Design review of a minibinder against a DUF302 domain-containing protein

The starting design was a 63-residue minibinder that lay with its second and third helices against a DUF302 domain-containing protein.

Target sequence: MTGMRKTLKATLAEARAQVEAALKEEGFGILTEIDVAATLKAKLGLEKPPYLILGACNPNLAARALEALPEIGLLLPCNVVLREAEEGVEVLIQDPKEMFRVLPEATQRALAPVAEEARTRLSRALSRL

Starting binder sequence: SAERLVEEYESFLANGETPSKEEAARIFDELLRAFDNPGEITEREESLGIAFLSFVMLSLKAS

Predicted structure:
Amino acid sequence: MTGMRKTLKATLAEARAQVEAALKEEGFGILTEIDVAATLKAKLGLEKPPYLILGACNPNLAARALEALPEIGLLLPCNVVLREAEEGVEVLIQDPKEMFRVLPEATQRALAPVAEEARTRLSRALSRL
Amino acid sequence: SAERLVEEYESFLANGETPSKEEAARIFDELLRAFDNPGEITEREESLGIAFLSFVMLSLKAS
Repeated sequence: MTGMRKTLKATLAEARAQVEAALKEEGFGILTEIDVAATLKAKLGLEKPPYLILGACNPNLAARALEALPEIGLLLPCNVVLREAEEGVEVLIQDPKEMFRVLPEATQRALAPVAEEARTRLSRALSRL
Repeated sequence: SAERLVEEYESFLANGETPSKEEAARIFDELLRAFDNPGEITEREESLGIAFLSFVMLSLKAS
């Protein structure tokens, strides 16, 4: 699998709204939003195409992950990239199972139910876009 | 390459370091290029690349 990606024939504003609604149906709220292009312009004076990172969090899943490993917060929330593409906006969703593979094997086993649930819900959200 | 970007991210985390402004600009461009070639990166590299991008951008905002 090449990751969780989909290109939407939409403006960035439309795609952002659609992604937020789809994530909400799966229990994910948006905790953070980074306007990458605006940040690079403000901090570095660079002109880059439209590019957003949303930090998505399902509170129930996050709580379960934090109970299993308190320092997991360094790998949370789940990031969602929205970026300009030739014919619309590409959405890329971070796969929590792949993220957790940096952890010790025993910790991965403890987190596996949470990671699989998160991935299943994120995949469903993506499929509805 | 995406493998080098993942190693770089892991190094920043292990050392408790953040990228310089010049490094942030380079990392963004390299990640953008990696995402433009999905057949050339693994699912793990893609996910860690997205996390690295978020890490870099948060570091920039804080600077």

The binder's helix 3 ran from a charged target patch around Glu98 and Arg101, across strands bearing Ile53 and Leu92, to a target helix carrying Thr39, Leu40, Lys43 and Leu44. Alongside it, helix 2 set Phe28 against the target's Leu40 and Tyr51 and formed salt bridges with target Lys48 and Arg83. The structures and all effects on binding described here were computed predictions, not measurements.

Trial 1 combined F28D and F35Y in helix 2, and predicted affinity was far lower. Phe28 had rested among target Val36, Leu40, Lys48 and Tyr51, while Phe35 had touched target Leu92 and hydrogen-bonded through its backbone to Arg5 and Arg83. The variant could not be placed reliably, so its contacts were unknown. Putting a carboxylate in the largely hydrophobic site of Phe28 was the likelier cause, though the edits were not separated.

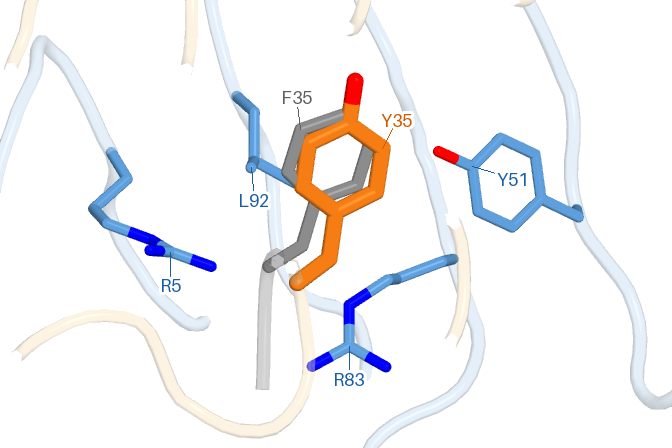
F35Y near target Arg5, Tyr51, Arg83 and Leu92, with the old side chain gray, the new one orange and target residues blue. Dashes in these pictures mark polar contacts in a single prediction; the text counts only contacts that most of the models share.

Trial 2 made E43D and R44Y in helix 3, and predicted affinity was higher. Arg44 had touched target Glu98 but sat close to the like-charged Arg101; Tyr44 lay against both and reached Val102. The shorter Asp43 stayed near target Glu98 but, unlike Glu43, was not close to Asp95. Reduced repulsion and added nonpolar contact may both have helped. The pair entered the parent sequence, the best design so far and the base for further edits.

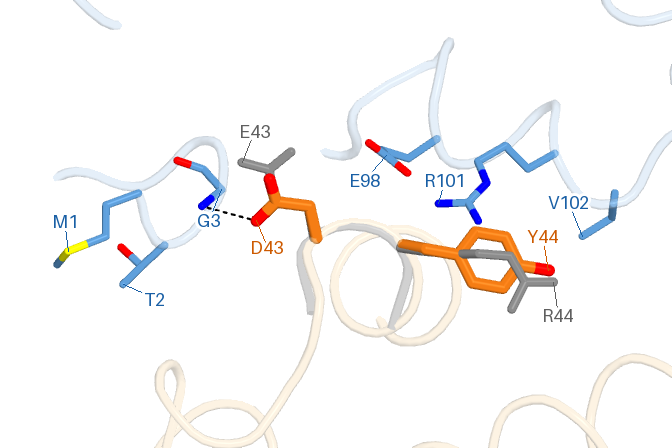
E43D and R44Y beside target Thr2, Gly3, Glu98, Arg101 and Val102.

In trial 3, L60I near the end of helix 3 gave a design expected to be a weaker binder. Leu60 had met target Thr39, Lys43 and Leu44, whereas isoleucine reached only Lys43. The side chains are equal in size, but isoleucine branches closer to the backbone, which probably fitted this surface less well.

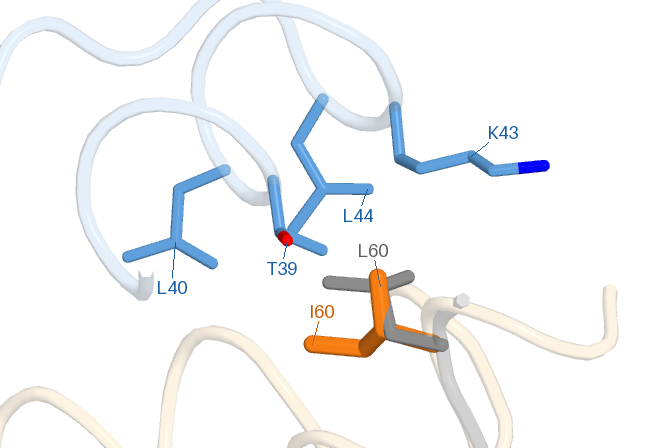
L60I facing target Thr39, Leu40, Lys43 and Leu44.

Trial 4, Y44F, left predicted affinity about the same. Phenylalanine kept the tyrosine's contacts with target Glu98, Arg101 and Val102, suggesting that the ring did the work at this position and the hydroxyl added little. The parent sequence kept Tyr44.

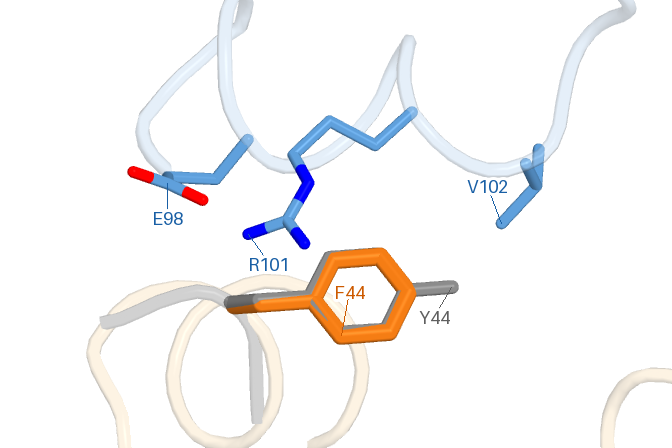
Y44F beside target Glu98, Arg101 and Val102.

With L60R in trial 5, predicted affinity fell far below that of the parent sequence. No dependable model of the complex emerged. Arginine would have brought a positive charge next to target Lys43 in place of leucine's nonpolar contact with Thr39 and Leu44, a plausible reason for the drop.

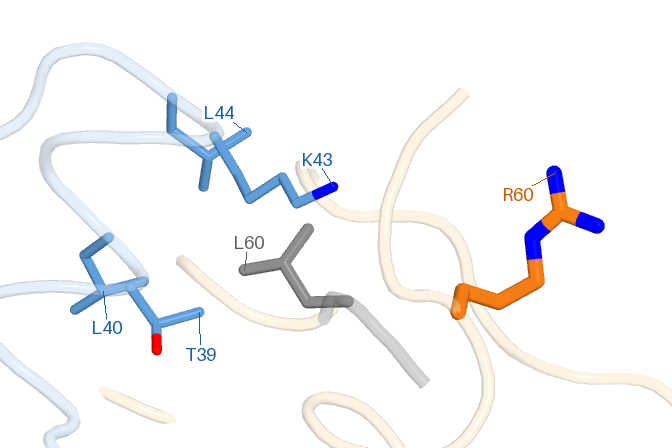
L60R, overlaid on the earlier design's pose, with target Thr39, Leu40, Lys43 and Leu44.

Trial 6 introduced L32M in helix 2, and the design was expected to be a stronger binder. Both leucine and methionine leaned on target Tyr51. Elsewhere, Leu60 lost touch with target Thr39, and the backbone of Lys61 lost its hydrogen bond to target Lys43. These contacts did not explain the gain. Met32 joined the parent sequence.

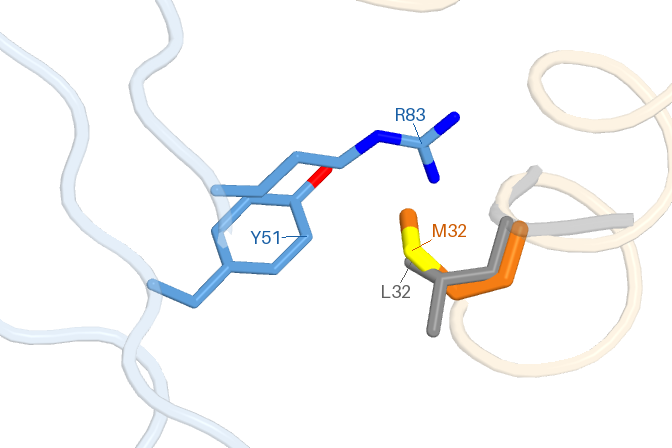
L32M next to target Tyr51 and Arg83.

Trial 7 made S47A in helix 3, with predicted affinity essentially unchanged. The serine's hydrogen bond to the backbone of target Asp95 disappeared, and alanine touched target Glu98, which Tyr44 no longer did. That bond seemed either to be worth little or to have been offset. Ser47 stayed.

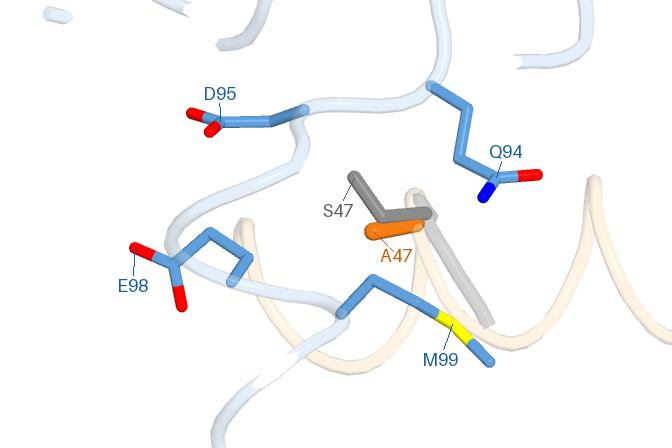
S47A among target Gln94, Asp95, Glu98 and Met99.

Trial 8 brought together F28W, E46K and S47T, and the result was expected to be a much weaker binder. Trp28 met the same target residues as phenylalanine, and Thr47 traded the hydrogen bond to target Asp95 for contact with Gln94, Glu98 and Met99. In helix 3, Lys46 replaced a salt bridge to target Arg5 with like charges close together. The binder's Phe35 and Pro38 also lost interactions with that arginine, and Asp43 lost a hydrogen bond to target Gly3. The charge reversal was the most probable cause, although it was not isolated.

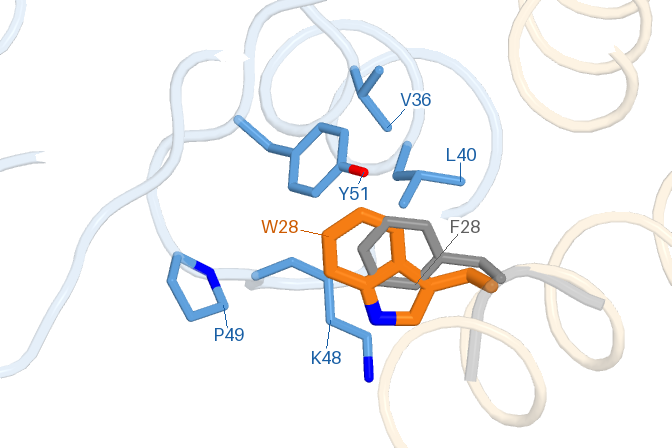
F28W surrounded by target Val36, Leu40, Lys48, Pro49 and Tyr51.

In trial 9, K21L and L60I together lowered predicted affinity. Leu21 in helix 2 touched target Leu44 as the lysine had. Ile60 again kept Lys43 but lost Leu44 on the target, while Met57 gained contact with target Ile53. The result resembled that of L60I alone, suggesting that Leu21 could not compensate for it.

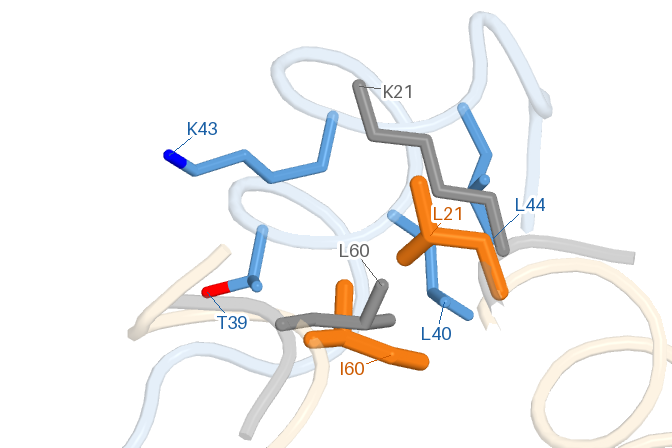
L60I and K21L near target Thr39, Leu40, Lys43 and Leu44.

Trial 10 combined M32D, P38V and K61E, and predicted affinity was higher. Asp32 kept the contact with target Tyr51, added a hydrogen bond to it, and engaged Arg83 through a salt bridge and a backbone hydrogen bond. At the end of helix 3, Glu61 hydrogen-bonded to target Thr39, which lysine had merely touched, and restored the backbone bond to Lys43. Val38, in the loop between helices 2 and 3, only grazed target Thr2 and Arg5, where proline had rested on Arg5. Acidic side chains plausibly suited these basic, polar parts of the target, though no single edit could be credited. All three were carried forward.

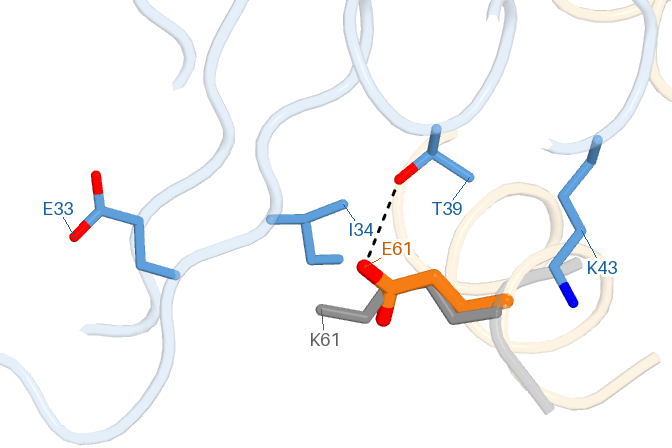
K61E beside target Glu33, Ile34, Thr39 and Lys43.

V38P and E46Q, in trial 11, made no appreciable difference to predicted affinity. The restored proline again rested on target Arg5. Gln46 gave up the salt bridge but hydrogen-bonded to target Arg5 and the backbone of Met4, still touching Leu92. A neutral polar partner for that arginine therefore seemed adequate, unless the two edits had offsetting effects. Neither was kept.

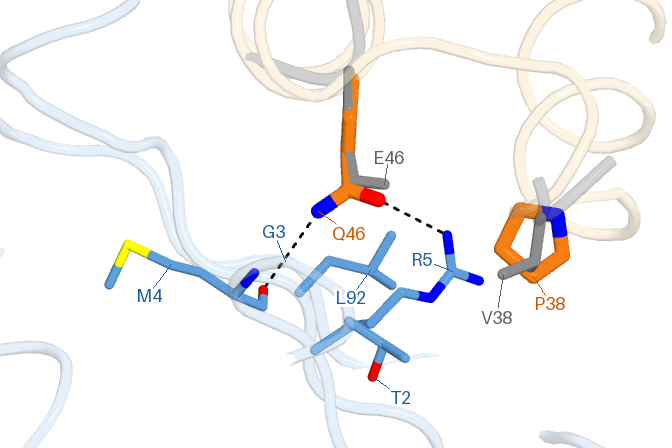
E46Q and V38P near target Thr2, Gly3, Met4, Arg5 and Leu92.

Trial 12 repeated S47A on the newer parent sequence, and predicted affinity held level. Serine's hydrogen bond to target Asp95 and its contact with Met99 gave way to an alanine contact with Glu98. The hydroxyl again looked dispensable, though Ser47 was retained.

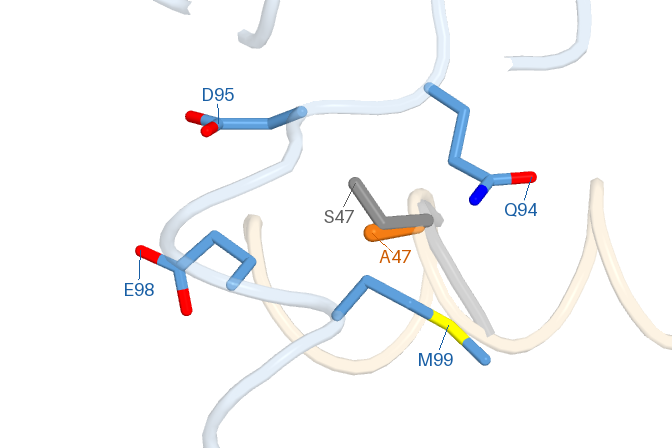
S47A with target Gln94, Asp95, Glu98 and Met99.

Trial 13 made A25L, F28E and M57A, giving a far lower predicted affinity. Leu25 in helix 2 settled against target Leu44 and Leu46, which alanine had scarcely reached. Glu28 formed a salt bridge with target Lys48 but lost Val36 and Tyr51. In helix 3, Met57 had spanned target Ile34, Val36, Thr39 and Leu40; alanine kept only Ile34, and the binder's Leu60 also came away from the target helix. Removing two large hydrophobic side chains probably hollowed out this end of the interface more than the new contacts could repair.

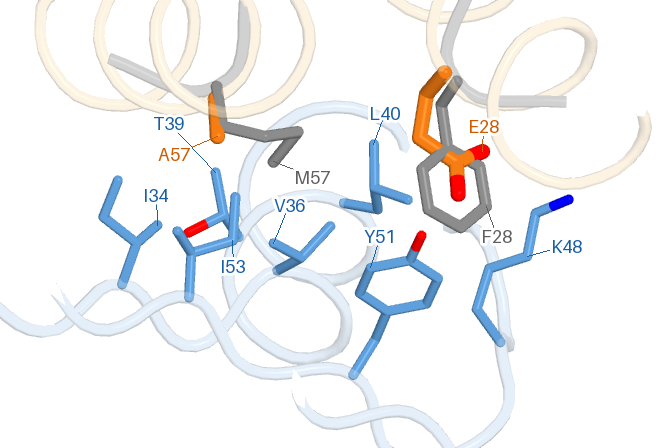
M57A and F28E among target Ile34, Val36, Thr39, Leu40, Lys48 and Tyr51.

After G39E, L60P and E61D in trial 14, the design was expected to be a weaker binder. Binder position 39, in a loop, had no lasting contact before or after. Pro60 only brushed target Lys43, the shorter Asp61 lost the hydrogen bonds to target Thr39 and Lys43, and the binder's Ser63 lost its backbone bond to that lysine. Proline cannot donate a helical hydrogen bond, so it may have frayed the end of helix 3.

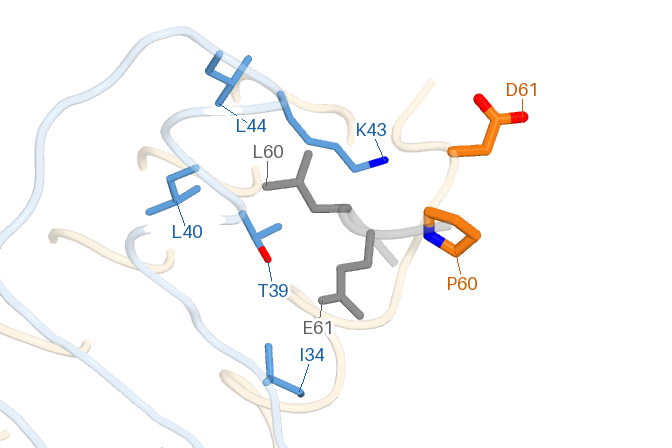
L60P and E61D facing target Ile34, Thr39, Leu40, Lys43 and Leu44.

Trial 15 combined S1D, S47A and S54T, and predicted affinity was comparable to that of the parent sequence. The binder's first residue made no persistent contact in either form. Ala47 lost the bond to target Asp95 but touched Glu98 and made a backbone hydrogen bond to Gln94. In helix 3, Ser54 had touched target Ile53 and hydrogen-bonded to Asn79, whereas threonine simply lay against Asn79. These small changes appeared tolerated, and none was adopted.

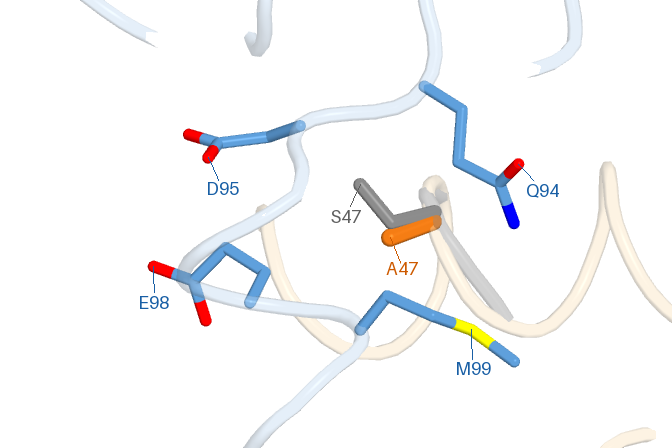
S47A near target Gln94, Asp95, Glu98 and Met99.

Trial 16 made D32M, V38T and L60M, and predicted affinity was much lower. Met32 still touched target Tyr51 but lacked the aspartate's polar bonds to it and to Arg83. Thr38 rested on target Arg5. Met60 exchanged target Thr39 for Leu40, kept Leu44 and made a backbone hydrogen bond to Lys43, while the binder's Glu61 lost its own. Since Met32 had served in an earlier parent sequence, the size of the drop may have reflected both the lost polar bonds and the rearranged helix end.

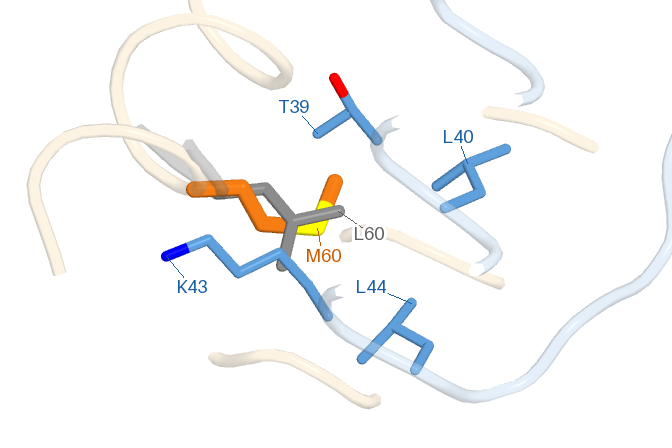
L60M against target Thr39, Leu40, Lys43 and Leu44.

The best design overall came from trial 10. It differed from the start by L32D, P38V, E43D, R44Y and K61E, had a confidently modelled interface, and was expected to be a far stronger binder than the starting design.

Final binder sequence: SAERLVEEYESFLANGETPSKEEAARIFDELDRAFDNVGEITDYEESLGIAFLSFVMLSLEAS

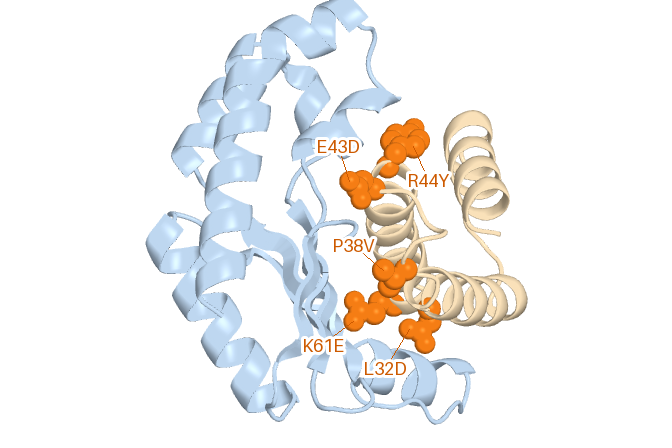
The whole final complex, with the target pale blue, the binder pale orange and side chains that differ from the start as orange spheres.

For this target, the predictions favored large hydrophobic side chains against the helix running from Val36 to Leu44, supplied by the binder's Phe28, Met57 and Leu60. The evidence was clearest for Leu60, where isoleucine and arginine each lowered predicted affinity alone. Designs with an acid at position 28, alanine at 57, or proline or methionine at 60 also fared worse, always alongside other edits. The binder's Leu48, Ile50, Ala51, Leu53 and Leu58 extended the nonpolar face but were never varied.

Around that face, the predictions favored matching the target's charges and hydrogen-bonding groups: Asp32 toward target Tyr51 and Arg83, Glu61 toward target Thr39 and Lys43, and glutamate or glutamine at 46 toward target Arg5. With Asp43 beside it, either tyrosine or phenylalanine at binder position 44 suited the target's Arg101 and Val102. Position 47 accepted serine or alanine, and 54 appeared to accept threonine. The patterns to avoid were lost hydrophobic bulk, disturbance of the end of helix 3, and positive charge beside the target's Arg5, Lys43 or Arg101.